User: The target is flavin reductase from Micromonosporaceae.

Target sequence: MLVPRTEHVGERPSWDCRVCGRPWPCATAKVELAEQYHHFSHGLSVYLGSCMIEAIDDWAAGTGGPPADLYERFLGWADPGIA

Starting antibody Fv, each chain numbered sequentially: VH: EVQLVESGGGLVQPGGSLRLSCAASGFTFSDYNMNWVRQAPGKGLEWVGEIVKKKKKYTTHYAESVKGRFTISRDDSKNSLYLQMNSLKTEDTAVYYCAREGTSESSYMEESSGLDPWGQGTTVTVSS VL: DIVMTQTPLSLSVTPGQPASISCKSSQSVLPKLIARLLNWVLQKPGQSPQRLIYEATKRASGVPDRFSGSGSGTDFTLKISRVEAEDVGVYYCMQSFPPPTFGQGTKLEIK

Predicted starting complex, target first:
């Protein structure tokens, strides 16, 4: 399995990008992941799905609750039919 | 009314230093990322750098052309943004604008929706 | 860095006539992301820049509906349906993917 090479990863438990501070996946993470997984979109979906599950768990333990549109945030931007 | 007012521009020799200020009003300054953009005489716009809001730990990012020489800081208690410019070069001659980063939630998240508003600008001239 | 290429660089328009400005992005990966980060800015003579369009197609507050943005892929267009004297100035496309970059600008003149 490909290991994500981007340094732009979600900092737990906030899931803000540890490099740029914006909500993860940030714009840089999206581009770098799309480039790395260009020929392996299934692997990208598995990785992002696992991140979404972990984020749900982190937010269930914290205050403020999960943000709306979790699928769009974590997975929707990576859909090859939409990109 | 949302306003940004820059100050501190002037004439400086190459190798010198200058500190710009940007006074903000009409909005909750601590909730917004802030940017510096410059415009050399007769030229287009060039992004200089940003400082993110308090909630995101005031992280700074810089254009490669100024990295290591310029430092962005902010004081949320004074609604003020700063640009410390060191080791100035003639190519740093420009009008310097501060600008507030807009945020759009229409797609997913807090993504940038450009820069709005912009200040009136302050002129920095680096000349022997 | 993403290069934004504007055409034309200068435009002279009779009042009441349409105008169209093109902006092309060098970033072809994730075109929908790029569209969401695409902005148009106007700098009127002697003034600071002001935002016109964000997310490629959305008008900023107070911007007349004669301004419209469109685009897909790497190609974006700003249109003015009927140019007025107050529309003179330099138009920049701007992308907000780090690091943010601007097109070269398009100077719009009347006549």
């Amino acid at each position: 399995m490909l290991v994500p090479r981007t340094e732009h990863v979600g900092e737990r438990p906030s899931w803000d990008c540890r490099v740029c501070g914006r909500p993860w996946p940030c714009a840089t993470a999206k581009v770098e992941l799309a480039e790395q997984y260009h020929h392996f979109s299934h692997g990208l979906s598995v990785y992002l799905g696992s991140c979404m599950i972990e984020a749900i768990d982190d937010w269930a333990a914290g205050t403020g609750g999960p943000p709306a549109d979790l699928y769009e945030r974590f997975l929707g931007w990576a859909d090859p039919g939409i990109a | 009314e949302v306003q940004l007012v820059e100050s501190g521009g002037g004439l400086v020799q190459p190798g010198g230093s200058l500190r710009l200020s940007c006074a903000a009003s009409g909005f909750t300054f601590s909730d917004y990322n802030m940017n510096w953009v410059r415009q050399a005489p007769g030229k287009g716009l060039e992004w200089v750098g940003e400082i993110v809001k308090k909630k995101k730990k005031y992280t700074t990012h810089y254009a490669e052309s100024v990295k290591g020489r310029f430092t962005i800081s902010r004081d949320d208690s004074k609604n003020s943004l700063y640009l410390q410019m060191n080791s100035l070069k003639t190519e740093d001659t420009a009008v310097y604008y501060c600008a507030r980063e807009g945020t759009s939630e229409s797609s997913y998240m807090e993504e940038s929706s450009g820069l709005d508003p912009w200040g009136q600008g302050t002129t920095v001239t680096v000349s022997s | 860095d993403i290069v934004m290429t504007q055409t034309p660089l200068s435009l002279s328009v009779t009042p009441g006539q349409p105008a169209s400005i093109s902006c092309k992005s060098s970033q072809s990966v994730l075109p929908k992301l790029i569209a969401r980060l695409l902005n148009w800015v106007l700098q009127k003579p002697g003034q600071s820049p002001q935002r016109l369009i964000y997310e490629a197609t959305k008008r900023a507050s107070g911007v007349p509906d004669r301004f419209s943005g469109s685009g897909s892929g790497t190609d974006f267009t700003l249109k003015i349906s009927r140019v007025e004297a107050e529309d003179v100035g330099v138009y920049y496309c701007m992308q907000s993917f780090p690091p943010p970059t601007f097109g070269q600008g398009t100077k719009l003149e009347i006549k």

Advisor: All structures and outcomes here are computed, with none measured by experiment.

User: Light K32 touches target I82 and hydrogen-bonds to its backbone. Does light K32V weaken binding?

Advisor: Yes, predicted binding is weaker. No reliable pose emerges, but valine's side chain cannot donate that hydrogen bond, which may matter.

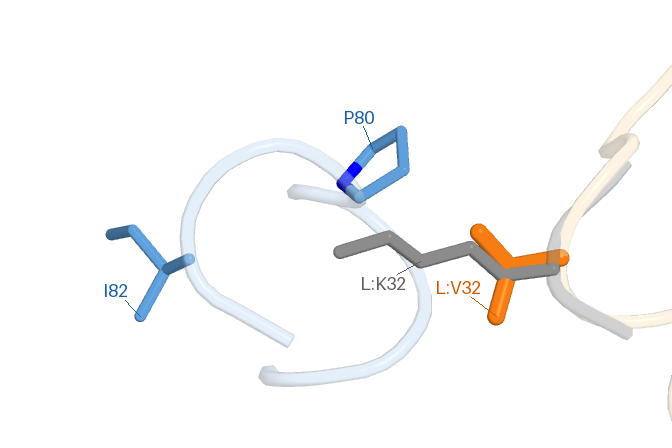
Light K32V near target P80 and I82, with the old side chain gray, the new orange and target residues blue. In every panel, a dashed line is a polar contact in that particular model; the text counts only contacts that most of the models share.

User: Light V29 rests against target E35. Would light V29K be an upgrade?

Advisor: No, a predicted downgrade. Lysine could in principle pair with glutamate, but the complex is too uncertain to explain the loss.

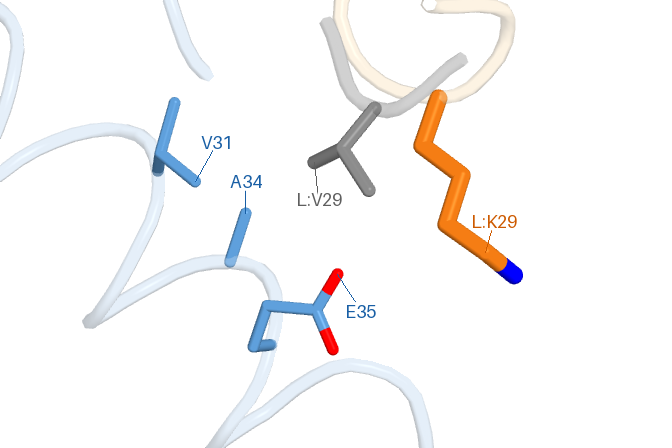
Light V29K near target V31, A34 and E35.

User: Light Q27 and P31 graze target V31 and A83 respectively, while light K32 holds target I82. Predict the effect of light Q27M, P31A and K32R.

Advisor: Complex formation is predicted to be disfavoured, with no dependable contacts. Losing proline might loosen the loop, though no edit is isolated.

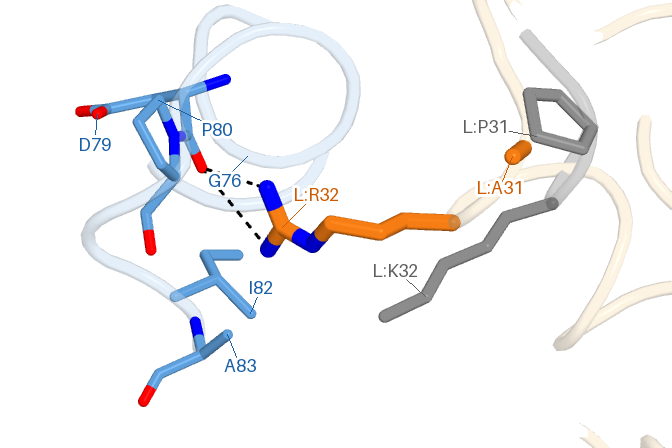
Light K32R and P31A near target P80, I82 and A83.

User: Heavy N33 brushes target R22, heavy E101 salt-bridges it, and light R36 lies near target K30. Characterise heavy N33P and E101K with light R36S.

Advisor: Predicted binding is impaired. The placement is uncertain, but turning a partner of target R22 positive plausibly creates repulsion.

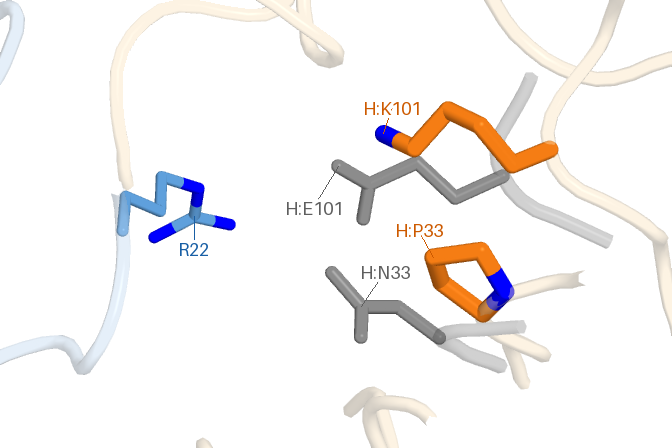
Heavy E101K and N33P near target R22.

User: Heavy Y108 leans on target E72 and R73, and light V29 on target E35. Is a design with heavy Y108N, heavy M109W and light V29N worth synthesizing?

Advisor: No, it is expected to bind worse. Without a trustworthy structure, the cause stays open.

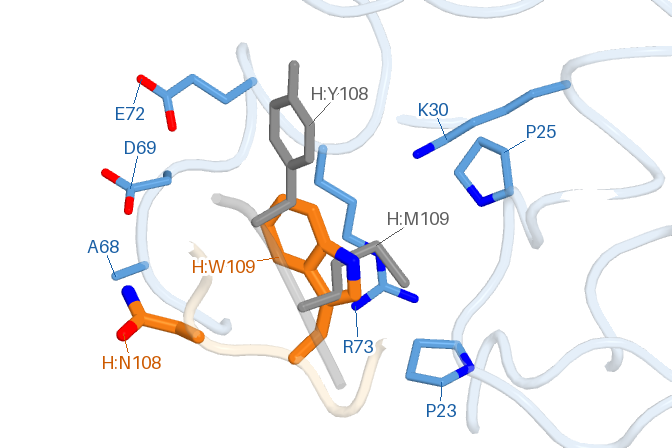
Heavy Y108N and M109W overlaid on the parent pose, near target P23, E72 and R73.

User: Light L30 nestles among target K30, V31, A34 and W77. Does light L30R, with heavy N33Y and light P98M, make a better binder?

Advisor: No, it is predicted worse, with no settled pose. Putting a charge into leucine's largely nonpolar niche may contribute.

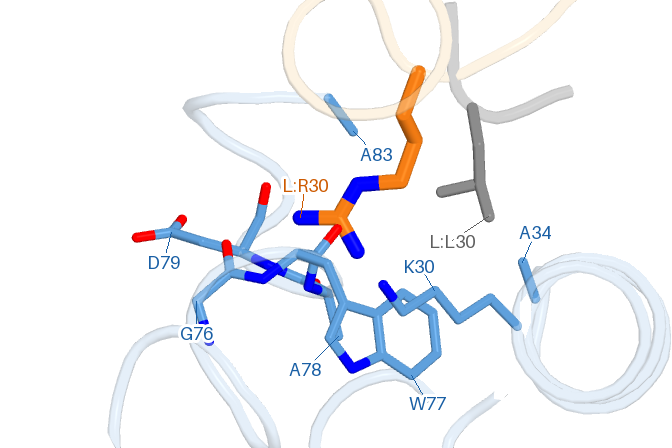
Light L30R overlaid on the parent pose, near target K30, A34 and W77.

User: Light P98 only skims target T28. Does light P98S alone weaken binding?

Advisor: Yes, according to the prediction. Serine's contacts are unresolved, but proline's rigidity may help shape this loop.

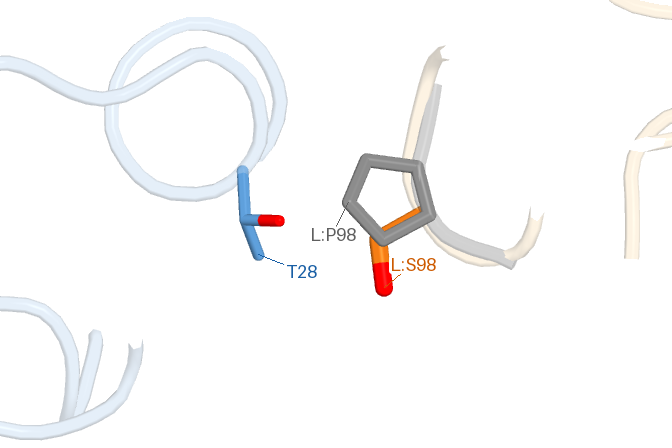
Light P98S overlaid on the parent pose, near target T28.

User: Heavy E101 pairs with target R22, and light F97 covers target A27, T28 and V31. Would heavy E101G with light F97A and P98N be an upgrade?

Advisor: No, a computed downgrade without a clear binding mode. Losing the salt bridge, the packing or the proline could each contribute.

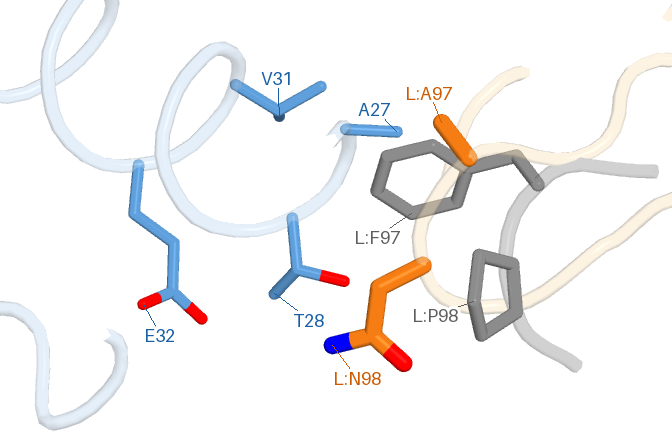
Light F97A and P98N near target A27, T28 and V31.

User: Heavy Y108 contacts target E72 and R73, heavy E110 target P23, and light F97 the patch around target A27. Predict the effect of heavy Y108S and E110D with light F97I.

Advisor: Complex formation is predicted to be favoured, and this becomes the parent sequence. Heavy S108 touches target P67 and hydrogen-bonds to target D69, the A68 backbone and, through its own backbone, R73. Heavy D110 keeps target P23, light I97 touches target A27, and light L30 loses target V31. The new hydrogen bonds may help, though the edits arrive together.

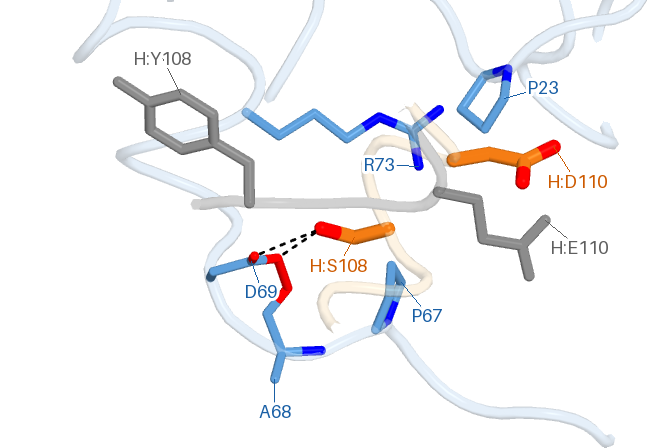
Heavy Y108S and E110D near target P23, P67, D69 and R73, with the old binder overlaid on the new pose.

User: Light I97 sits against target A27. Characterise the reversal, light I97F.

Advisor: Modelled binding is impaired, although phenylalanine regains target T28 and V31, and light L30 regains target V31. Isoleucine may simply fit better, but the contacts do not explain the preference.

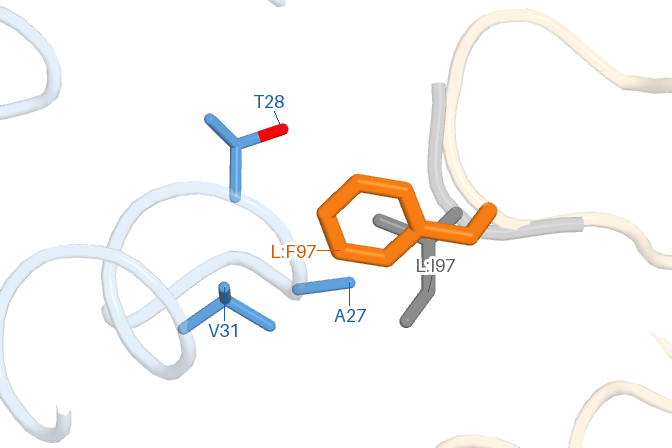
Light I97F near target A27, T28 and V31.

User: Heavy S108 bonds to target A68, D69 and R73, while heavy E111 salt-bridges target K30, near light R36. Are heavy S108H and E111Q with light R36K worth synthesizing?

Advisor: Probably not, as predicted binding is about unchanged, so the parent sequence stays. The links to target A68, D69 and K30 disappear, while light K36 pairs with target E72 and heavy D110 with target R22. Gains may offset losses.

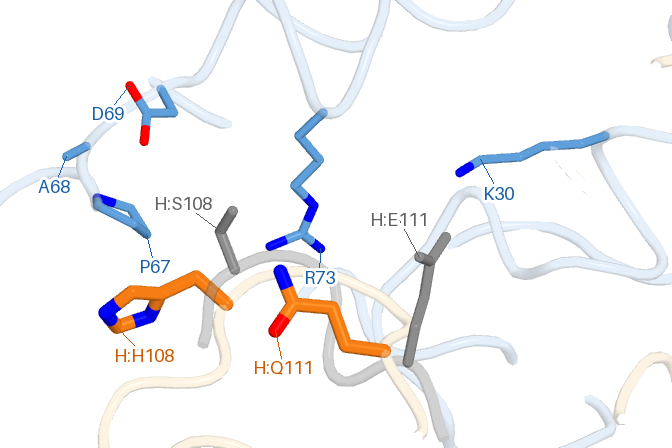
Heavy S108H and E111Q near target K30, P67, D69 and R73.

User: Heavy S108 has those same bonds, light L30 meets target K30, A34 and W77, and light K32 touches target I82. Is heavy S108P with light L30F and K32S better?

Advisor: No, it is predicted far worse and cannot be placed reliably. Proline lacks serine's hydroxyl and backbone NH, and phenylalanine may crowd leucine's niche.

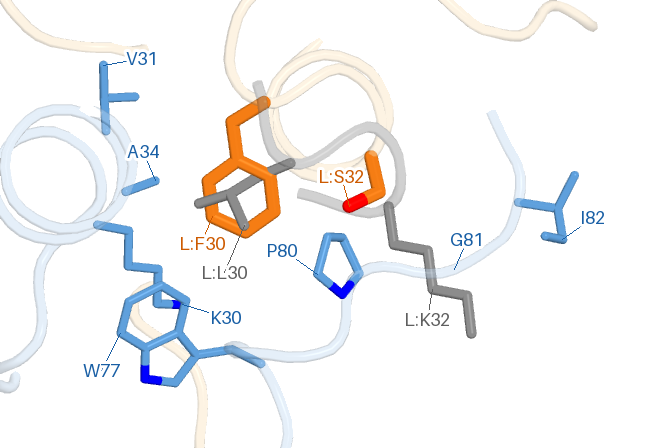
Light L30F and K32S near target A34, W77 and I82.

User: Heavy S106 and S108 hydrogen-bond to target D69, and light P98 grazes target R22 and T28. Do heavy S106T and S108T with light P98T weaken binding?

Advisor: Yes, computed binding is weaker. Light T98 gains a backbone hydrogen bond to target T28, but both bonds to target D69 vanish and light K32 leaves target I82. Threonine's extra methyl groups may disturb the heavy loop's fit.

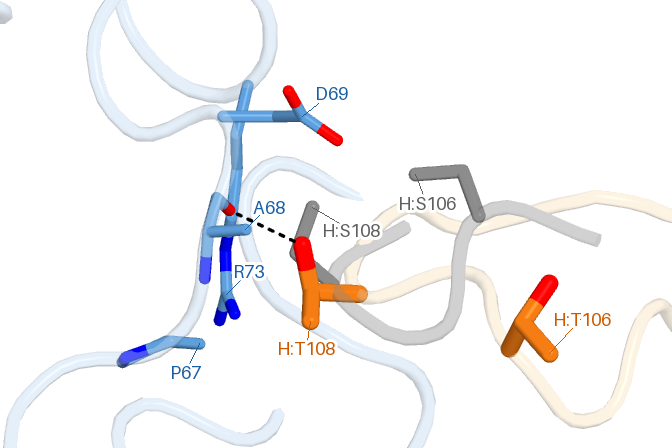
Heavy S108T and S106T near target P67, D69 and R73.

User: Heavy S108 engages the loop around target D69, light V29 touches target E35, and light R36 neighbours target K30. Would heavy S108Y with light V29L and R36S be an upgrade?

Advisor: No, a predicted downgrade. Light L29 adds target A34, but tyrosine makes only glancing contacts. Heavy E111 loses its salt bridge, and heavy H61 its bond to the target V19 backbone. These polar losses probably outweigh the added packing.

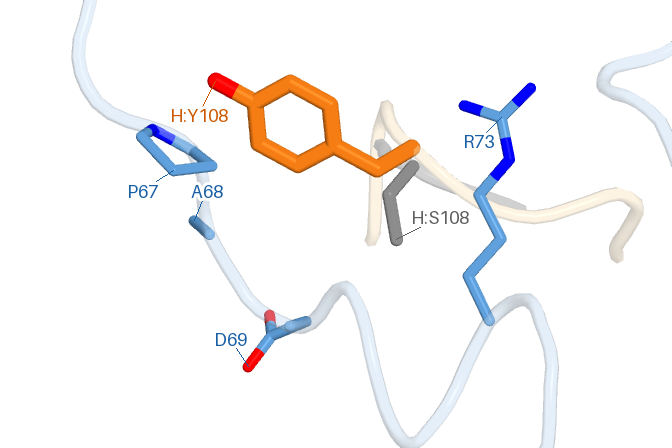
Heavy S108Y near target P67, A68, D69 and R73.

User: Heavy V52 scarcely reaches target C20. Predict the effect of heavy V52L.

Advisor: Complex formation is predicted to be favoured, and the edit joins the parent sequence. Leucine lies against target G21 and R22, while heavy K56 gives up target G21. The longer side chain likely fills space that valine leaves empty.

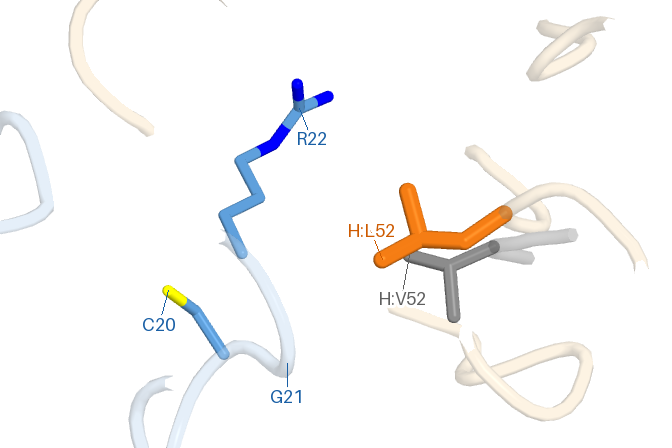
Heavy V52L near target C20, G21 and R22.

User: Heavy E111 pairs with target K30, light R36 sits nearby, and light A60 has no lasting contact. Characterise heavy E111Y with light R36E and A60D.

Advisor: Predicted binding is impaired. Tyrosine covers target C26, A27 and K30 and hydrogen-bonds to target K30 and the P25 backbone, but neither new acid finds a partner. The salt bridge goes, heavy S108 loses bonds to target D69 and R73, and heavy M109 leaves target R73, which together may explain the decline.

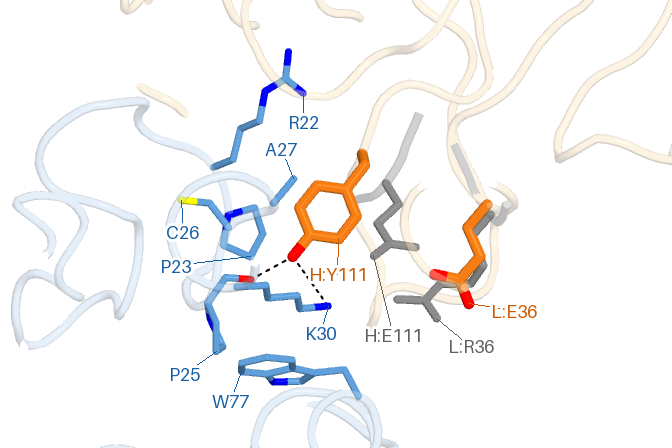
Heavy E111Y and light R36E near target P25, C26, A27 and K30.

User: Heavy K56 salt-bridges target D16 and touches target P23. Is heavy K56R worth synthesizing for tighter binding?

Advisor: Yes, likely so, as predicted binding improves, and the edit is kept. Arginine retains both partners, and heavy S107 gains a hydrogen bond to target D69. Arginine's broad, flat charged group may suit the aspartate better.

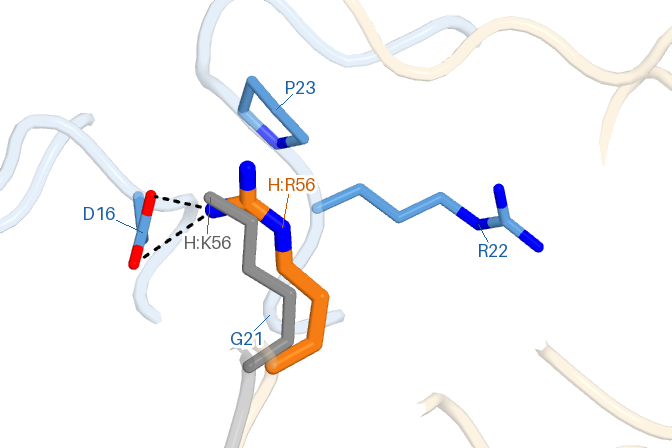
Heavy K56R near target D16 and P23.

User: Which design ranks best overall?

Advisor: The one carrying heavy V52L, K56R, Y108S and E110D with light F97I. It is predicted to bind far better than the start, with a confidently modelled interface.

Its sequence: VH: EVQLVESGGGLVQPGGSLRLSCAASGFTFSDYNMNWVRQAPGKGLEWVGEILKKKRKYTTHYAESVKGRFTISRDDSKNSLYLQMNSLKTEDTAVYYCAREGTSESSSMDESSGLDPWGQGTTVTVSS VL: DIVMTQTPLSLSVTPGQPASISCKSSQSVLPKLIARLLNWVLQKPGQSPQRLIYEATKRASGVPDRFSGSGSGTDFTLKISRVEAEDVGVYYCMQSIPPPTFGQGTKLEIK

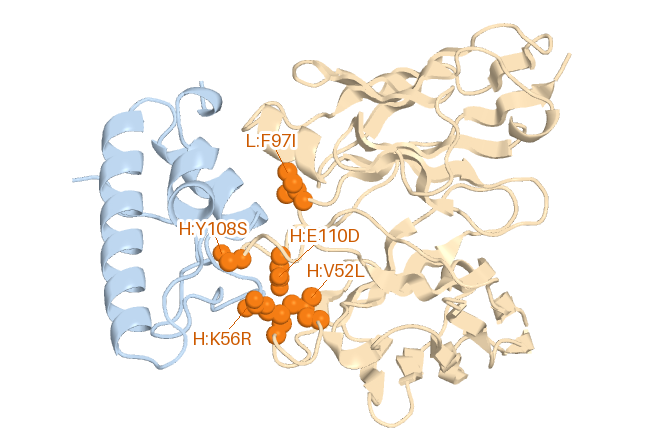
The whole final complex, with the target pale blue, the binder pale orange and side chains that differ from the start as orange spheres.

User: What does this target want from a binder?

Advisor: The predictions favour complementary charges: acidic heavy E50 and E101 at target R22, heavy E111 at target K30, and basic heavy R56 at target D16. Around target D69 and R73 they favour small hydrogen-bonding residues, heavy S107 and S108, with heavy M109 packed alongside. Aliphatic side chains supply much of the remaining fit: heavy L52 at target G21 and R22, light L30 at target A34 and W77, and light L33 and I97 at target A27.

Single edits argue against light K32V, V29K, P98S and I97F. Combined edits suggest, less certainly, avoiding loss of the heavy E101 charge, replacement of light L30, and proline, threonine or tyrosine in place of heavy S108. A larger side chain that touches more of the target does not necessarily improve predicted binding.